# Substitutions in a minibinder against Capnocytophaga immunity protein 50

A lysine projecting from a helix, beside a leucine and a phenylalanine, gave this site its character: a positive charge at the rim of a hydrophobic patch. The target was immunity protein 50 of a Capnocytophaga polymorphic toxin system, and the design was a 90-residue minibinder. All structures and effects on binding were computed, and none was tested experimentally.

Target sequence: MNILDIIGENLFLKKLYPKGLFNFYIGRIELNTFNRLTIVLHLREKPAINIAKWGEWGQEYNIITTELIGSDIRRIQINNWQNNNQDICDCKIVKIIGDYISLIFSGHDWSVEIILKSLLFQRNTTYLEDNKE

Starting binder sequence: MREELREELEELFEEVLEEVRKVKENGDEELELDEELDGSNFDFFYDPETSSFELFLDGEAMGRIPKDSDDIEERLREIFEKVLDYLDSQ

Predicted starting complex, target first:
Amino acid sequence: MNILDIIGENLFLKKLYPKGLFNFYIGRIELNTFNRLTIVLHLREKPAINIAKWGEWGQEYNIITTELIGSDIRRIQINNWQNNNQDICDCKIVKIIGDYISLIFSGHDWSVEIILKSLLFQRNTTYLEDNKE
Amino acid sequence: MREELREELEELFEEVLEEVRKVKENGDEELELDEELDGSNFDFFYDPETSSFELFLDGEAMGRIPKDSDDIEERLREIFEKVLDYLDSQ
Repeated sequence: MNILDIIGENLFLKKLYPKGLFNFYIGRIELNTFNRLTIVLHLREKPAINIAKWGEWGQEYNIITTELIGSDIRRIQINNWQNNNQDICDCKIVKIIGDYISLIFSGHDWSVEIILKSLLFQRNTTYLEDNKE
Repeated sequence: MREELREELEELFEEVLEEVRKVKENGDEELELDEELDGSNFDFFYDPETSSFELFLDGEAMGRIPKDSDDIEERLREIFEKVLDYLDSQ
């Protein structure tokens, strides 16, 4: 199961990444009021289509950010966030009782677990990341 | 605001309304309409799995409208006003 499969309003994302979302890291997490949070993924993968306003992949941008809003949050657990070094992270998805979904992101000696009912796409932005391995 | 842009948006709005009518009359067929407007990419979808219309501009979600809503045209107008505001800010 890919994280794209659990993202609502995902048809534009599926146009960009028809095989799913891979090769990303977490750039930001915001804890919001009204039992919501924001997760911004940074994708280091060329999209399957060209978006004119974004320009040329590799020259004008090499990161696509994906802003997601999580709702009906049951649990947030963050371990060793300081070890998130912007390397591609793992993402594990487990459907649990009550229509909740457990999202587990992890890398070298850090992890984020979020249990929620819904995850909704908001927007993409782009930028050019310099000096990355 | 440029008169050309307003005319393009009005034409696109009518085209989107036509596609909404087709979906409501013909049932659960997946639909995609995409256009370039003033250098921006507009995407309009119908998703039969969710029974909803979804609209995007340059990768920003502009709104979702369930097929069974009784105010689809009004909600589309609201979304198109957001699209106009975005394009005017460019």

In the starting model, binder residues E32, D34 and D43 formed salt bridges with that lysine, target K15. Binder F45 and F56 covered the patch formed by target L11, F12 and F121, while binder G59 and A61 made backbone hydrogen bonds with a target strand at N124 and Q122. Each trial was compared with the baseline, the best design up to that point.

## Trial 1: E60→R

Binder E60, on the fourth strand, lay against target R123 and formed a salt bridge with it. Per the model, E60→R probably enhanced recognition of the target, and it entered the baseline.

R60 still touched R123, now with like charges close together, and binder D58 and Q90 lost their polar links to target K53. Arginines can stack despite their charge, but these contacts did not explain the gain.

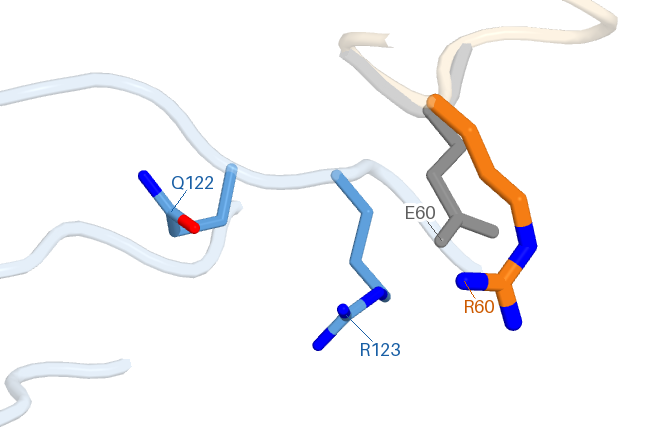
Binder E60→R near target Q122 and R123, with the old side chain gray, the new one orange and target residues blue. Only one of the repeated predictions is pictured each time, with dashes for its possible hydrogen bonds; the description keeps to bonds found in a majority of the models.

## Trial 2: D43→F

On the second strand, binder D43 touched target F12 and paired with K15. What D43→F did to predicted binding was weaken it greatly, so D43 stayed.

The variant could not be placed reliably on the target. In this sequence, the ring may have been unable to repay the loss of a salt bridge.

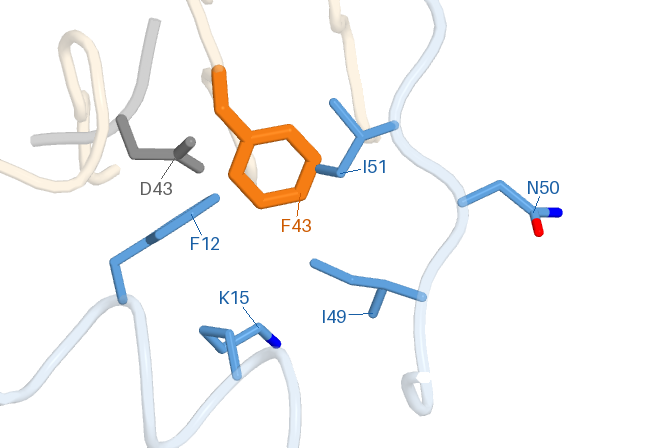
Binder D43→F with target F12, K15, I49, N50 and I51.

## Trial 3: D34→E + F45→L

Binder D34, on the first strand, paired with target K15, and F45, on the second, rested on target L11 and F12. With D34→E + F45→L, modelled binding improved, and both substitutions were carried forward.

E34 kept the salt bridge, and L45 touched L11 and K15. Binder E54 gained a hydrogen bond to the target N10 backbone, binder D58 regained its salt bridge with target K53, and binder N41 lost contact with target I51. The smaller leucine may have let the sheet settle better, although neither substitution was tested alone.

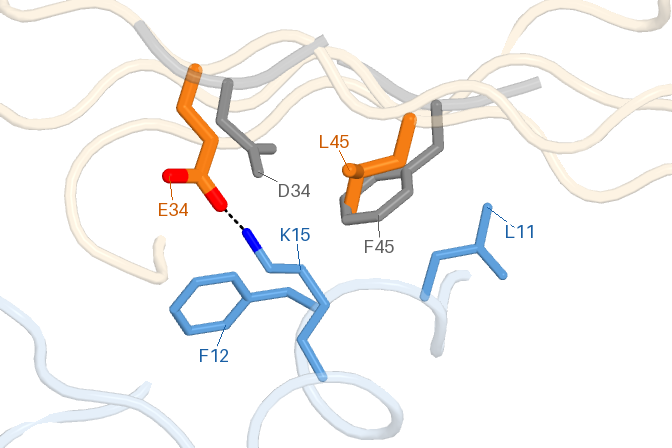
Binder D34→E + F45→L with target L11, F12 and K15.

## Trial 4: E54→V

Binder E54, on the third strand, contacted target E9 and L11 and hydrogen-bonded to the backbone of N10 and L11. Carrying E54→V, the binder was expected to attach far less firmly, and E54 was retained.

No dependable model of the complex emerged. A valine side chain cannot accept hydrogen bonds, so the substitution probably removed an anchor to the target backbone.

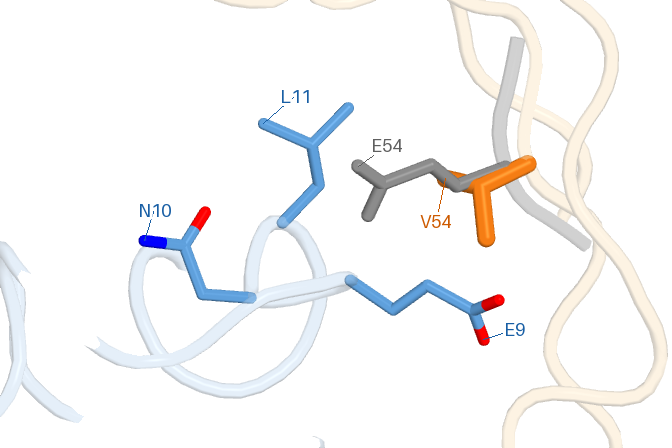
Binder E54→V, laid onto the baseline pose, with target E9, N10 and L11.

## Trial 5: F56→K

Binder F56, also on the third strand, sat against target F12 and F121. The F56→K variant was predicted to be much less able to bind, and it was set aside.

Its position on the target was uncertain. Lysine probably suited this aromatic cluster poorly, since it lacks a flat ring and its charge is costly to bury.

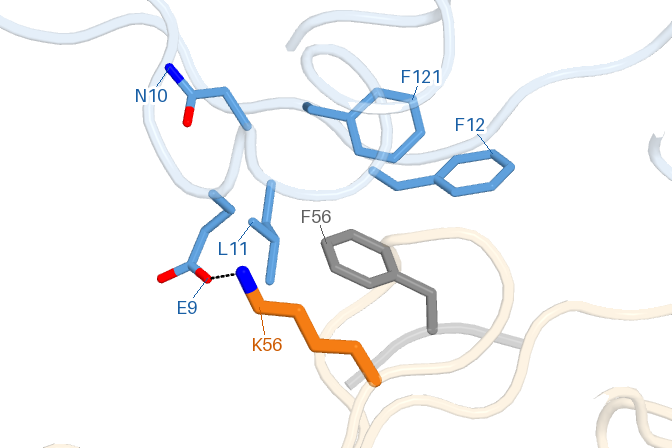
Binder F56→K with target E9, N10, L11, F12 and F121.

## Trial 6: D43→S

Binder D43 still touched target F12 and bridged to K15. The computed consequence of D43→S was greatly weakened binding, and the baseline stood.

The model found no convincing bound arrangement. Serine gave up the charge and offered little nonpolar surface in return, which may have accounted for the loss.

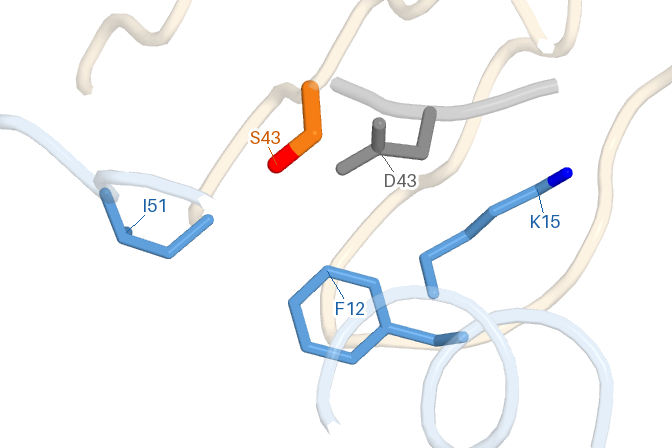
Binder D43→S with target F12, K15 and I51.

## Trial 7: F56→M

F56→M put a flexible, nonpolar chain in place of the binder ring that met target F12 and F121. Per the model, it probably impaired recognition severely, so F56 remained.

The new contacts could not be established. Hydrophobicity alone seemed insufficient here, suggesting that the shape or rigidity of the ring mattered.

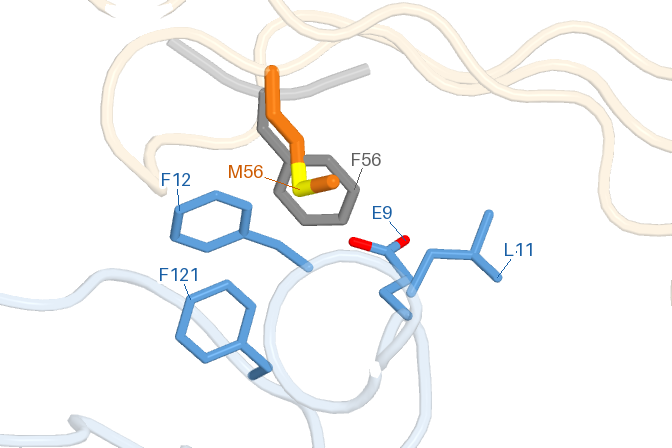
Binder F56→M with target E9, L11, F12 and F121.

## Trial 8: R60→E

Binder R60 lay alongside the like-charged target R123, and R60→E restored the starting residue. Its effect on predicted binding was to weaken it sharply, and arginine was kept.

E60 touched R123 and formed the salt bridge again. The contacts left this result unexplained, but it agreed with trial 1: the model preferred arginine to the apparently complementary charge.

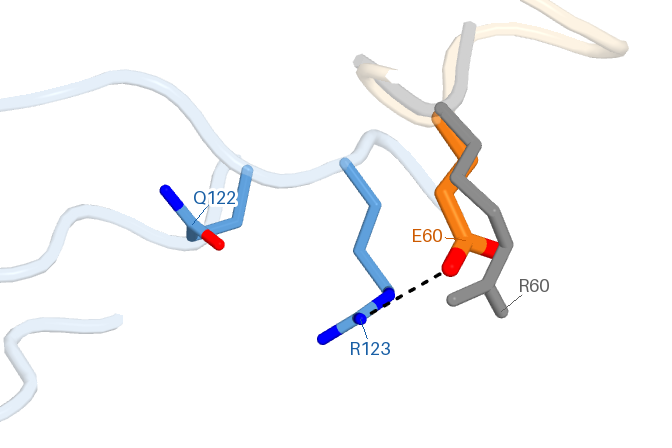
Binder R60→E with target Q122 and R123.

## Trial 9: E34→Q + L45→W

Binder E34 paired with target K15, while L45 leaned on target L11 and K15. With E34→Q + L45→W, computed binding worsened greatly, and neither substitution was adopted.

The complex had no trustworthy geometry. Neutralizing a partner of K15, crowding the helix with tryptophan, or both could have been responsible.

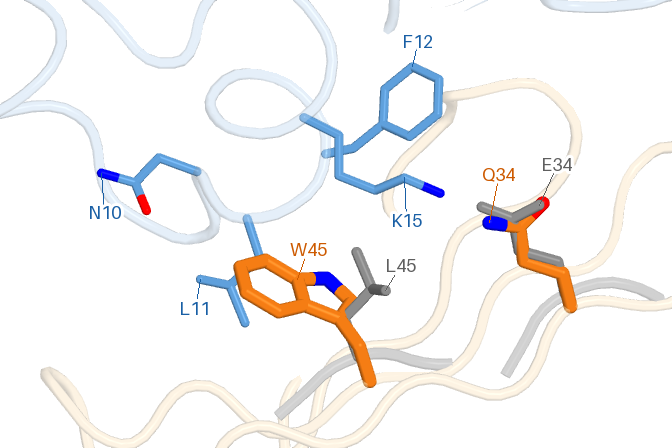
Binder E34→Q + L45→W, laid onto the baseline pose, with target N10, L11, F12 and K15.

## Trial 10: Y46→T

Binder Y46, on the second strand, only grazed target L11. Carrying Y46→T, the binder was predicted to attach much less firmly, so the tyrosine stayed.

No reliable placement was found, and so slight a contact did not explain the loss. Neighboring side chains on a strand point to opposite faces, so Y46 may have supported the binder's own fold from behind L45.

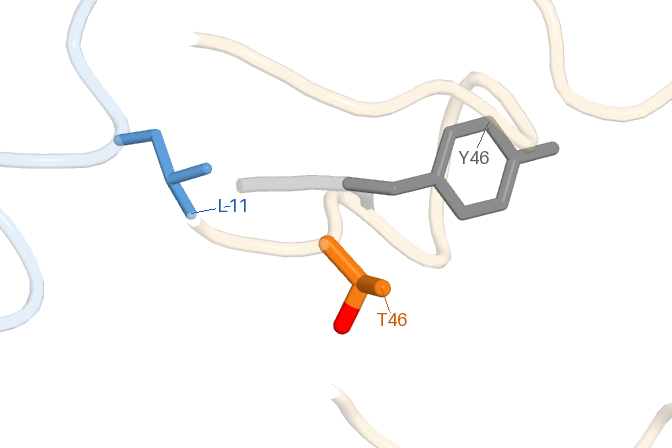
Binder Y46→T with target L11.

## Trial 11: E32→K

Binder E32, on the first strand, touched target K15, though by now without its original salt bridge. The E32→K variant was modelled as far less able to bind and was dropped.

Its binding geometry remained unresolved. A lysine here probably repelled K15 and disturbed the acidic surface facing it.

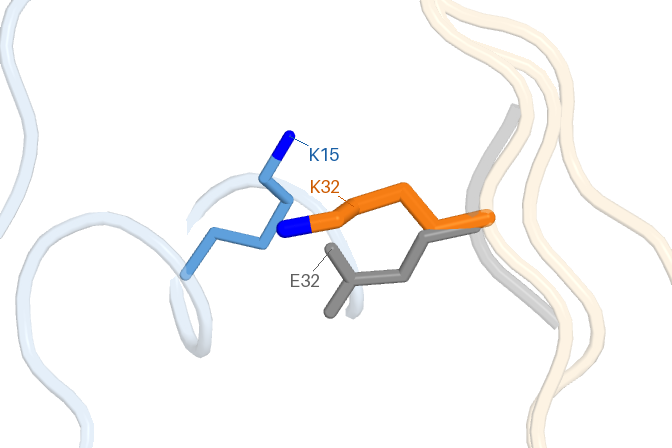
Binder E32→K, laid onto the baseline pose, with target K15.

## Trial 12: L45→R + R64→A

Binder L45 contacted target L11 and K15, and R64, on the fourth strand, lay against target E9. The expected consequence of L45→R + R64→A was much weaker binding, leaving the baseline unchanged.

The model could not position this variant with confidence. The pair put a positive charge near K15 and removed one near E9, and either change could have been costly.

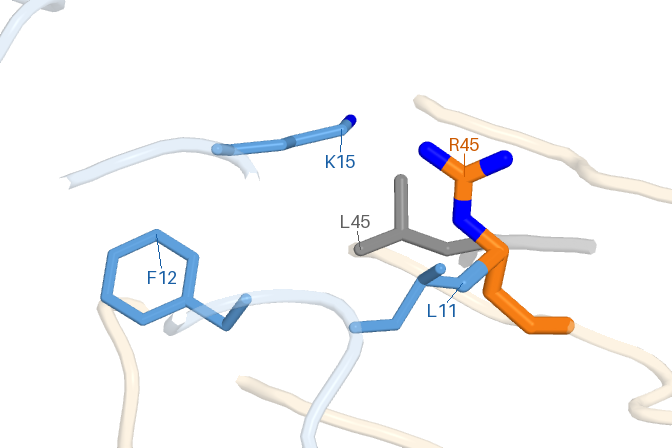
Binder L45→R with target L11, F12 and K15.

## Trial 13: E32→D

E32→D shortened the binder side chain touching target K15 by one methylene while keeping its charge. Per the model, it probably enhanced recognition, and it joined the baseline.

D32 both touched K15 and formed a salt bridge with it, and binder A61 gained contact with target E9. The shorter chain apparently positioned its carboxylate better, so both charge and reach seemed to matter here.

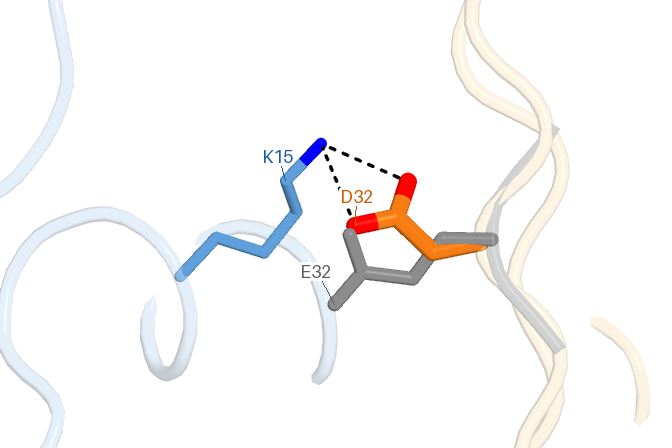
Binder E32→D with target K15.

## Trial 14: F56→W

In this baseline, binder F56 nestled among target E9, L11, F12 and F121. What F56→W did to modelled binding was weaken it severely, and F56 was again retained.

No credible complex resulted, perhaps because the indole was too large for the space. Taken with lysine and methionine, tryptophan pointed to a close fit around the phenyl ring.

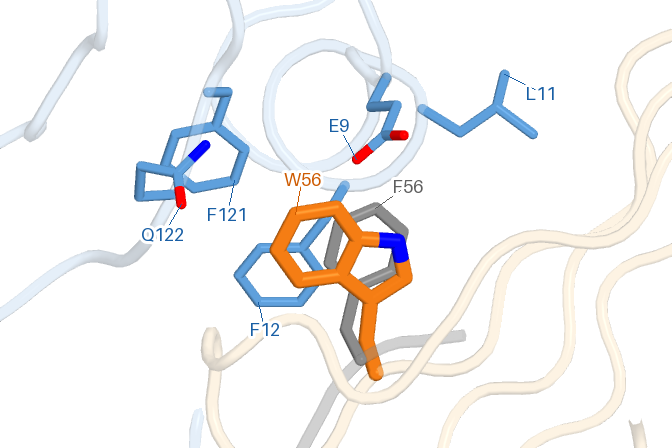
Binder F56→W with target E9, L11, F12, F121 and Q122.

## Trial 15: M62→E + R64→K

On the fourth strand, binder M62 brushed target E9, and R64 made fuller contact with it. With M62→E + R64→K, predicted binding worsened, and the pair was not kept.

E62 had no consistent target contact, K64 still touched E9, and binder N41 gained a hydrogen bond to the target A52 backbone. An added acid near E9 or the loss of arginine's broad charged group may have hurt, but their effects could not be separated.

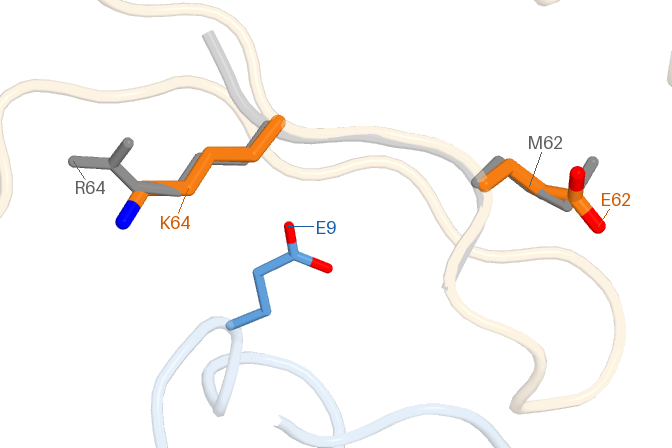
Binder M62→E + R64→K with target E9.

## Trial 16: L45→Y + G59→Q

Binder L45 rested on target L11 and K15, and loop residue G59 shared a backbone hydrogen bond with target N124. Carrying L45→Y + G59→Q, the binder was expected to attach far less firmly, so both were discarded.

The bound arrangement was too uncertain to interpret. Tyrosine may have been too bulky, or the loop may have needed a backbone conformation that glycine adopts more readily.

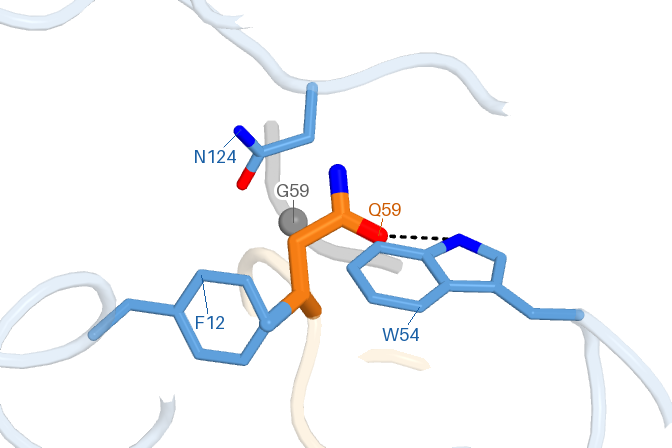
Binder G59→Q with target F12, W54 and N124.

## Trial 17: D43→F

Binder D43 still contacted target F12 and paired with K15, but the baseline had acquired D32, E34 and L45 since trial 2. The D43→F variant was now predicted to be better able to bind, and it became the baseline.

F43 reached target F12, K15, I49 and I51. Binder N41 gained the hydrogen bond to the target A52 backbone, binder D58 traded its K53 salt bridge for contact with I51, and binder A61 lost contact with target E9.

The ring seemed to extend the hydrophobic interface toward the isoleucines. D32 may have made the D43 salt bridge dispensable, or L45 may have left room that F45 had not. The trials did not isolate which earlier change mattered.

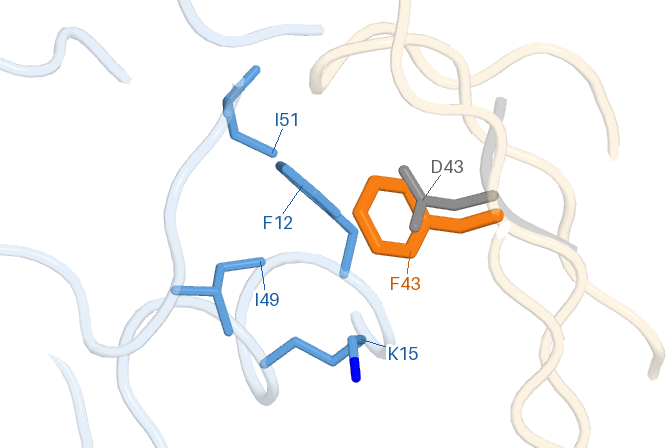
Binder D43→F with target F12, K15, I49 and I51.

## Trial 18: N41→D

Binder N41, on the second strand, touched target I51 and hydrogen-bonded to the A52 backbone. The computed consequence of N41→D was roughly preserved binding, and the baseline kept N41.

D41 made the same contacts. The similar size of the two residues and their shared ability to accept a hydrogen bond probably mattered more than charge.

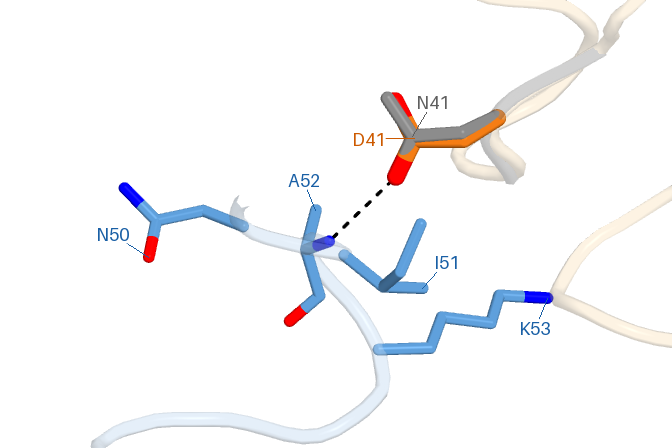
Binder N41→D with target N50, I51, A52 and K53.

## The final design

The best design came from trial 17 and carried E32→D + D34→E + D43→F + F45→L + E60→R. It was predicted to bind far better than the start, with a confidently modelled interface.

Final binder sequence: MREELREELEELFEEVLEEVRKVKENGDEELDLEEELDGSNFFFLYDPETSSFELFLDGRAMGRIPKDSDDIEERLREIFEKVLDYLDSQ

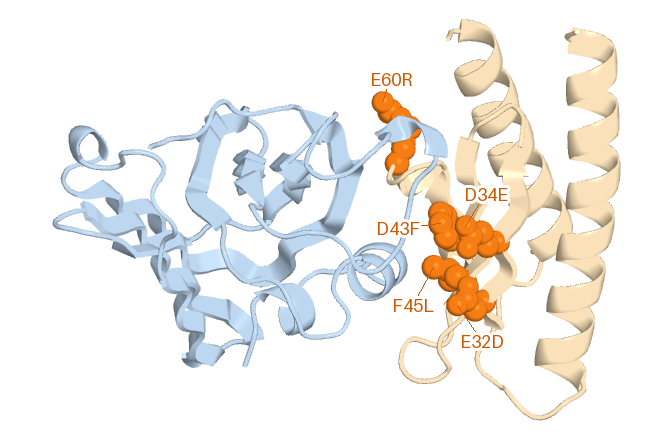
The final complex, with the target pale blue, the binder pale orange and side chains that differ from the start as orange spheres.

## What this target wanted from a binder

The predictions favored a closely fitted hydrophobic center. Binder position 56 did best as phenylalanine against target F12 and F121, well ahead of lysine, methionine and tryptophan. Leucine at 45 covered target L11 and K15, and variants with larger residues there fared worse, though always alongside a second change. Phenylalanine at 43 reached target I49 and I51, but helped only after nearby positions had changed.

Around that center, the predictions favored a short acid at binder position 32 for target K15, and glutamate at 54 for the target N10 and L11 backbone. Asparagine or aspartate at 41 served the target A52 backbone about equally. Binder G59 and A61 paired with the target strand, and arginine was preferred at 60 for reasons the contacts did not reveal. Binder E34 had no clear contact in the final model, leaving its contribution uncertain.

The predictions argued against lysine at binder position 32, serine at 43, valine at 54 and threonine in place of Y46, despite how little that tyrosine touched the target. Keeping binder G59, M62 and R64 also looked prudent, although that evidence came only from paired substitutions.